Nanobody variants against a bacterial phage-related protein

Target, a phage-related protein from bacteria (possibly a single domain of it): MTWNIEFYNDSVEEAILEMPPKIQARMLRLLELIEEHGANLGPPHTESMGDGLFEIRAKAKEGIGRSLYCYMKGRHIIVLLAFVKKSSKTPRSELELARKRKSEVENEHSKPKK

Starting nanobody (VHH): EVQLLESGGGEVQPGGSLRLSCAASGFFIRFYEVSWYRQAPGKQREWVSHIKGQDEISYAESVKGRFTISRDNAKNTLYLQMSSLRAEDTAVYYCARHGDFPAGTDIVWGQGTLVTVKP

Here is the predicted structure of the unmutated complex.
């Protein structure tokens, strides 16, 4: 069974499109694995950030590409935020924004799907 | 900016073949349901084919066995290989990206490419 990857908005997807080529290629590969195997592949590829929030880490020479995502029922995975940082830790501001977006998505998940 | 650009249309004889391309920009085609539609003069736009998920492919009955949809994720491009073309296949062909919540529910359309099958 497979999972559906969705993006919070076009800006999140654009952030991945703008990643350095090696980071982008690794990020897309990790998203493909999540499509095939599910929301949490485990370290070093993904990490639980608590409260149903997860992080993909696409490490390359240019830095670390990070995507924060959550699980939605019906086998949907929503990528809430994407960015490149050279540090080993995701900044608090990005975590807070991702959690806000997660809450928004969860409030909308009860609407009928087409 | 999210865009779709179709190409490959033209004039062809009955029984002939054409390959349509749809170049996507501003998004990764692999994560979306993407489709071909067509609109003949004076008619409603009709669905032709789609790919979704891990290559879940479907065709309208009128084109089954004659048309093949495919995509190249590395080139971010959707294709429609058309063969055994008939006069009733004459239409403007549109590429479409289907949205889902939360990214948006609207279909993104290309501008279309004209296929004319001469009588």
């Amino acid at each position: 069974m497979t999972w559906n990857i969705e993006f919070y908005n076009d800006s999140v997807e654009e952030a991945i499109l703008e990643m350095p080529p090696k980071i982008q290629a690794r990020m897309l590969r990790l998203l493909e694995l999540i499509e095939e195997h599910g929301a949490n592949l485990g370290p070093p590829h993904t990490e639980s950030m608590g409260d149903g929030l997860f992080e993909i880490r696409a490490k390359a020479k240019e830095g670390i590409g990070r995507s924060l995502y959550c699980y939605m029922k019906g086998r949907h995975i929503i990528v809430l935020l994407a960015f490149v940082k050279k540090s080993s830790k995701t900044p608090r501001s990005e975590l807070e924004l991702a959690r806000k977006r997660k809450s928004e998505v969860e409030n909308e998940h009860s609407k009928p799907k087409k | 900016e999210v865009q779709l650009l179709e190409s490959g249309g033209g004039e062809v004889q009955p029984g002939g073949s054409l390959r349509l391309s749809c170049a996507a920009s501003g998004f990764f085609i692999r994560f979306y349901e993407v489709s071909w539609y067509r609109q003949a003069p004076g008619k409603q736009r009709e669905w032709v084919s789609h790919i979704k998920g891990q290559d879940e492919i479907s065709y309208a009955e009128s084109v089954k066995g004659r048309f093949t949809i495919s995509r190249d994720n590395a080139k971010n491009t959707l294709y429609l290989q058309m063969s055994s073309l008939r006069a009733e296949d004459t239409a403007v062909y549109y590429c479409a990206r289907h949205g889902d919540f939360p990214a948006g529910t609207d279909i993104v359309w290309g501008q279309g490419t004209l296929v004319t099958v001469k009588p």

Residues are numbered sequentially along each chain, not by an antibody scheme. Every structure and binding outcome described here was computed rather than measured.

The site combined helices and strands of the target, with hydrophobic side chains set among acidic ones. From the binder's CDR1, F28 lay against target E13, I16, L17, Q24 and L28, and F31 against target I5, F7, L28, L31 and E35. Binder R30 and Y32 made polar contacts with target glutamates. Q54 of CDR2 touched target T2, while F101 and P102 of CDR3 together reached target I78, V105 and E108. Each variant was compared with the baseline, meaning the best design up to that point. All mutations were in the binder.

The predicted affinity of F27K was compromised. In the baseline, F27 of CDR1 only grazed target E13 and L17, yet the lysine variant could not be placed on the target with confidence. Such light contact does not explain the loss, though a nonpolar residue here may have helped to shape the loop.

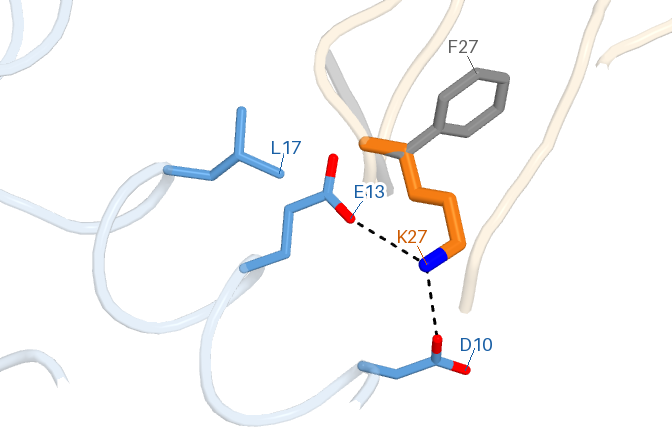
F27K near target D10, E13 and L17, with the old side chain in gray, the new one in orange and target residues in blue. Only one of the repeated predictions is pictured each time, with dashes for its possible hydrogen bonds; some don't hold up in repeat predictions, and the text doesn't count them.

The modelled interface after Y32F was plausibly less stable. Binder Y32 had rested against target E13 and formed a hydrogen bond to it, and with phenylalanine no reliable binding mode emerged. The mutation kept the ring and removed only the hydroxyl, which suggests that the hydrogen bond mattered.

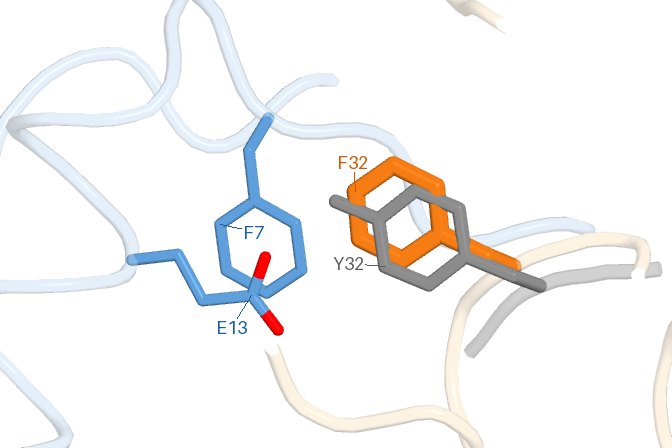
Y32F with target F7 and E13.

Introducing F28M was predicted to lower binding. F28 had made a backbone hydrogen bond to target E13 and fitted against E13, I16, L17, Q24 and L28, whereas the placement of the variant was uncertain. Methionine is hydrophobic but slender and flexible, and probably covered this helical surface less well than a flat ring.

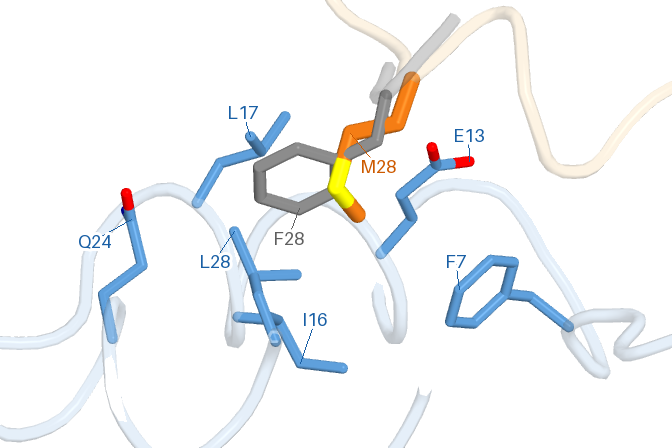
F28M among target F7, E13, I16, L17, Q24 and L28.

Variant F28I behaved as a compromised binder in the predictions. No dependable complex was found to show whether isoleucine kept the contacts with target I16, L17 and L28. It is shorter than phenylalanine and branches next to the backbone, so it may have lacked the reach.

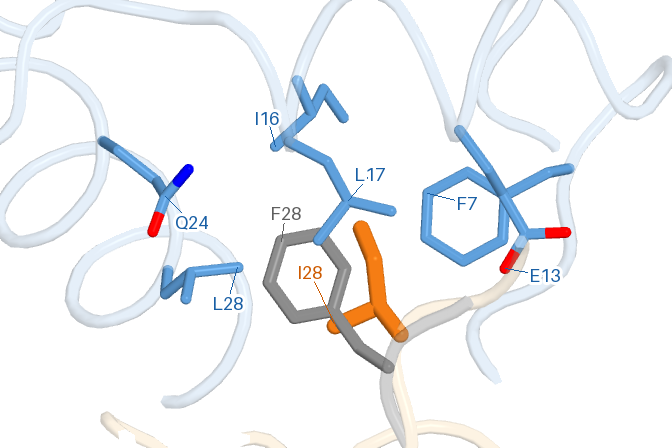
F28I beside target F7, E13, I16, L17, Q24 and L28.

After F28L, the binder was expected to hold the target more loosely than the baseline did. Leucine branches one carbon further out, as phenylalanine does, but it too left the binding mode unresolved. Hydrophobicity alone was apparently not enough for the patch around target I16, L17 and L28.

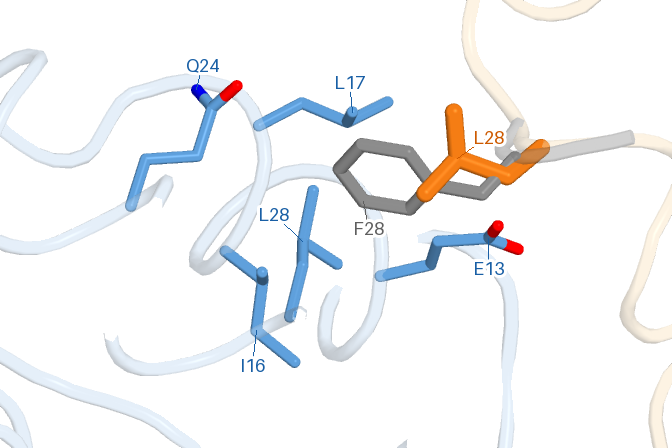
F28L with target E13, I16, L17, Q24 and L28.

Computed affinity fell with F28R. Arginine could in principle pair with target E13, but there was no trustworthy structure to support such a bridge. A likely cost was bringing a charged, strongly hydrated group to the nonpolar target side chains that the ring had covered.

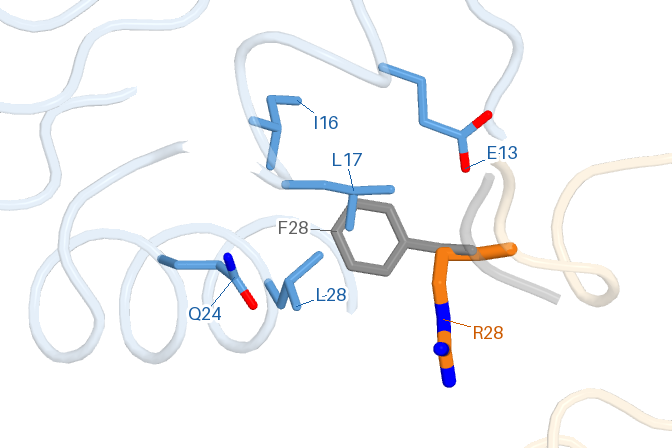
F28R near target E13, I16, L17, Q24 and L28.

P102E plausibly made the predicted interface less stable. P102 in CDR3 had sat against I78 on a target strand, and the glutamate variant had no well-defined position on the target. The mutation removed proline's restraint on the backbone and put a charge beside a hydrophobic residue, and either could have been responsible.

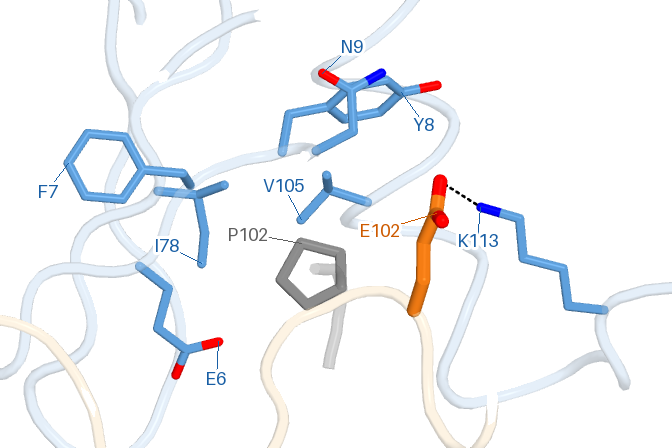
P102E with target E6, F7, Y8, N9, I78, V105 and K113.

Introducing Y32D lowered computed binding. The tyrosine's hydrogen bond and packing with target E13 gave way to a complex too uncertain to interpret. Aspartate is much shorter and would probably repel that glutamate. Together with Y32F, this pointed to a preference for a hydrogen-bond donor long enough to reach E13.

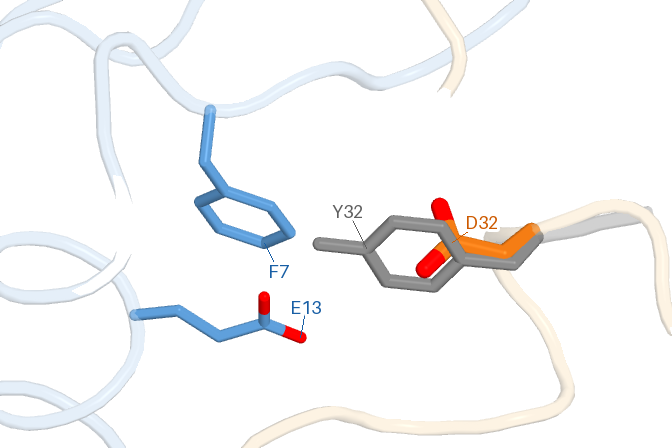
Y32D, laid onto the earlier design's pose, with target F7 and E13.

Variant G26E was modelled as a poorer binder. G26 in CDR1 had only brushed target L17, and the variant could not be positioned reliably, so the contacts offer little explanation. The loop may have needed glycine's backbone freedom, or the added negative charge may have been unwelcome beside an acidic target helix.

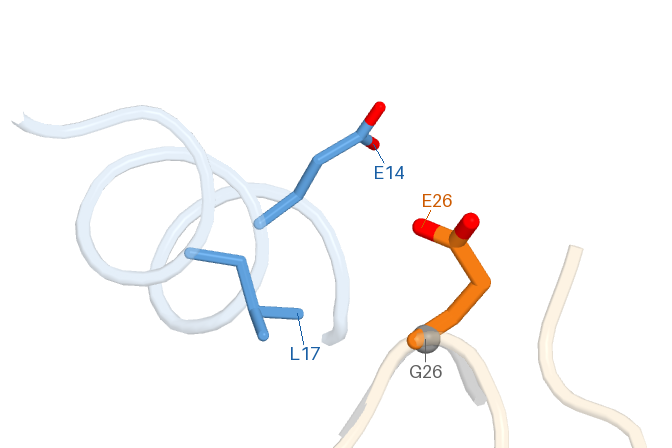
G26E, superimposed on the earlier design's pose, with target E14 and L17.

After R30G, the binder's predicted grip was looser than the baseline's. R30 had lain along target E32 and formed a salt bridge with target E35, and without it no convincing complex was obtained. Glycine has no side chain to supply either contact, and it may also have made CDR1 more flexible.

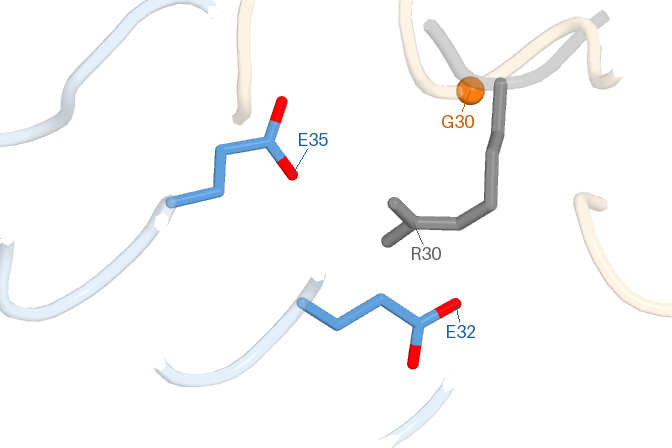
R30G beside target E32 and E35.

For F101E, expected affinity was reduced. F101 in CDR3 had leaned on V105 and E108 of a target helix, while the variant's contacts could not be established. Glutamate would offer the valine less nonpolar surface and bring a like charge toward E108, which probably made it a poor match for both.

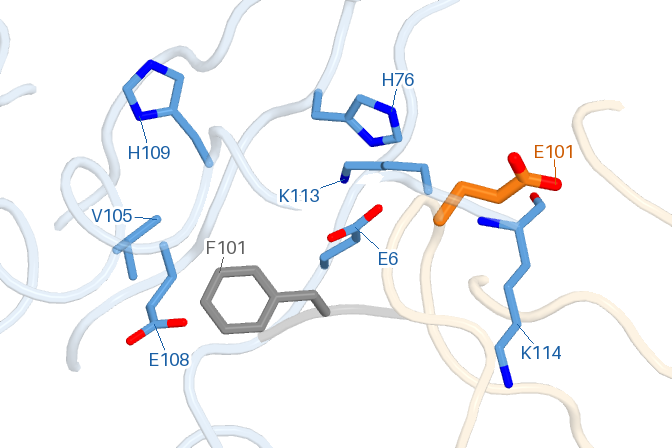
F101E, laid onto the earlier design's pose, with target E6, H76, V105, E108, H109, K113 and K114.

The computed interface after F28D was plausibly less stable. The ring that had covered target I16, L17 and L28 was gone, and no clear binding mode remained. Small and negatively charged, aspartate seemed ill suited both to that hydrophobic surface and to target E13 at its edge.

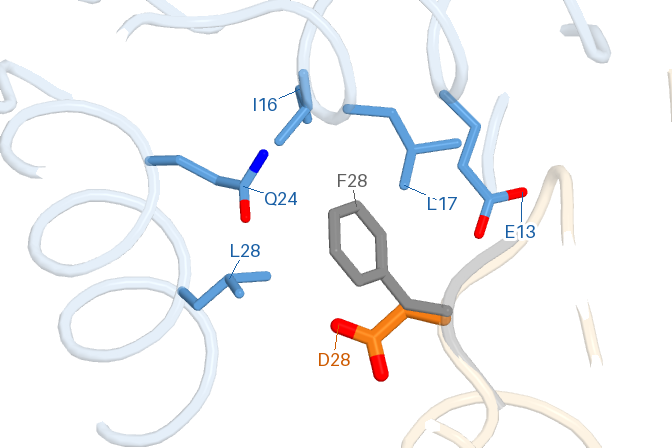
F28D, overlaid on the earlier design's pose, with target E13, I16, L17, Q24 and L28.

Introducing F28V was expected to weaken binding. The variant did not settle into a credible complex, and valine was probably too small to span the surface from target E13 to L28. Methionine, isoleucine, leucine, arginine and aspartate had also fallen short, so the site appeared to favor phenylalanine's broad aromatic face. The starting design remained the baseline.

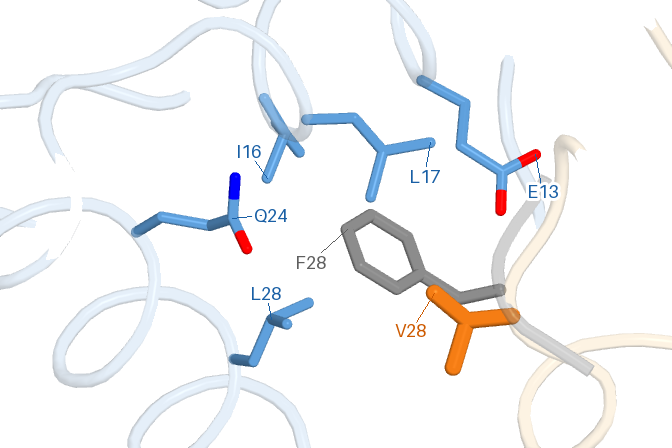
F28V among target E13, I16, L17, Q24 and L28.

Variant Q54L behaved in the predictions as a binder roughly equivalent to the baseline. Leucine rested against target T2 as glutamine had, suggesting that this CDR2 contact did not depend on the amide. Elsewhere, binder F101 gained a backbone hydrogen bond to target E6 and contact with target M72 and I78. These additions brought no clear overall advantage, and the mutation was not carried forward.

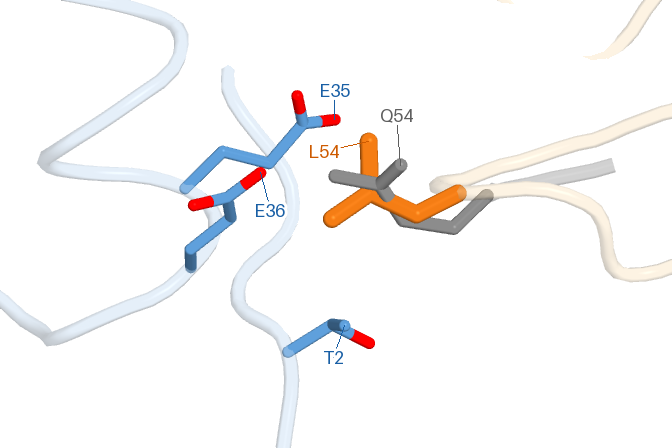
Q54L with target T2, E35 and E36.

After F27L, the binder was predicted to hold the target about as tightly as the baseline did. Leucine, like phenylalanine, only skimmed target E13 and L17, and binder Q54 lost its contact with target T2 at no evident cost. Read alongside F27K, this suggested that position 27 preferred a nonpolar side chain but did not need a ring. The baseline kept F27.

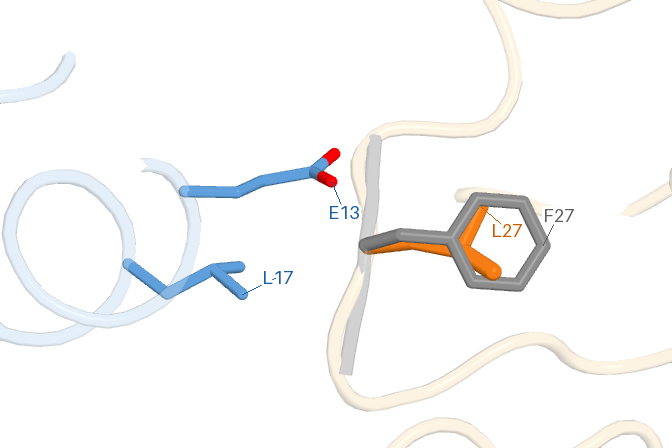
F27L near target E13 and L17.

The predicted affinity of G99R was greatly improved. G99 in CDR3 had made no steady contact with the target, whereas arginine formed a salt bridge with target D10. Binder R97 now paired with D10 as well, and binder F101 gained contact with target M72 and I78. The new positive charge may have anchored CDR3 to the aspartate and helped its neighbors settle. Because the same F101 contacts had appeared with Q54L without clear benefit, the salt bridges were the likelier source of the gain. G99R was kept and became the baseline.

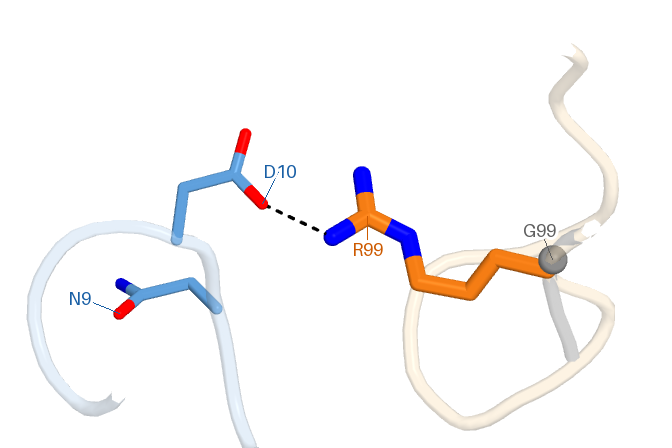
G99R beside target N9 and D10.

With A103F added to the G99R baseline, the modelled interface was plausibly more stable. A103 in CDR3 had scarcely reached target Y8, while phenylalanine fitted against Y8 and against E104, V105 and E108 on a target helix. Binder P102 also gained a backbone hydrogen bond to target H109. The ring probably filled space that the methyl group had left open, meeting the tyrosine, the valine and the nonpolar stems of the glutamates. A103F was carried forward.

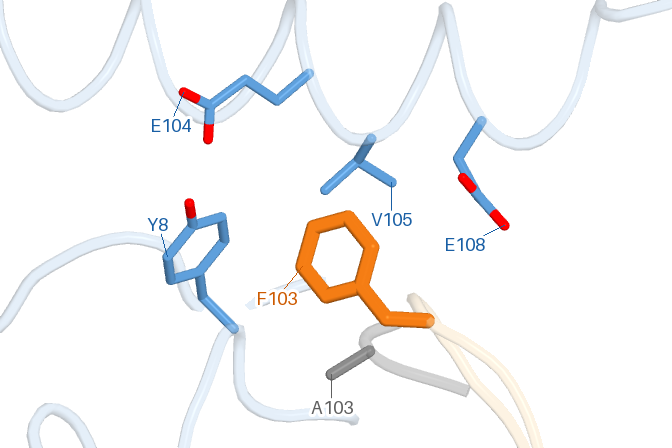
A103F with target Y8, E104, V105 and E108.

The best design overall was G99R/A103F. It was predicted to bind far better than the starting nanobody, and its interface was modelled with moderate confidence.

Final sequence: EVQLLESGGGEVQPGGSLRLSCAASGFFIRFYEVSWYRQAPGKQREWVSHIKGQDEISYAESVKGRFTISRDNAKNTLYLQMSSLRAEDTAVYYCARHRDFPFGTDIVWGQGTLVTVKP

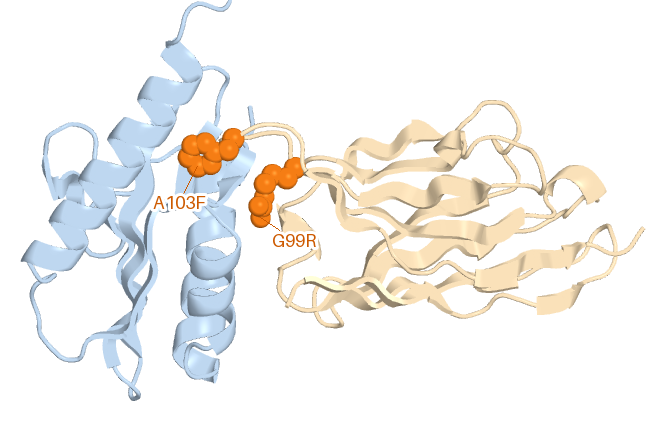
The whole final complex, with the target in pale blue, the binder in pale orange and the side chains changed by G99R/A103F as orange spheres.

Taken together, the predictions favored aromatic side chains on the target's hydrophobic patches, with arginines or a hydrogen-bond donor facing the surrounding acids. In CDR1, that meant phenylalanine at 28 over target I16, L17 and L28, tyrosine at 32 bonded to target E13, and arginine at 30, which bridged to both target E32 and E35 in the final complex. Binder F31 covered target I5, F7, L28 and L31, but it was never varied, so its importance was inferred from structure alone.

In CDR3, the predictions favored arginine at 99, joining binder R97 on target D10, and phenylalanine at 103 between target Y8 and the helix bearing V105. They also favored keeping F101, which ended up against target E6, M72, H76, I78 and H109, and P102, which ended up against target V105. Binder positions 27 and 54 accepted leucine with little predicted effect.

The changes to avoid, as far as the predictions went, were aliphatic or charged replacements for F28, loss of the Y32 hydroxyl or the R30 side chain, and acidic residues, which fared worse at each position tried (26, 28, 32, 101 and 102). Positive charge was no general remedy on this acidic surface: it lowered predicted binding in place of F27 or F28, and raised it at position 99, where it found a carboxylate partner without replacing a hydrophobic side chain.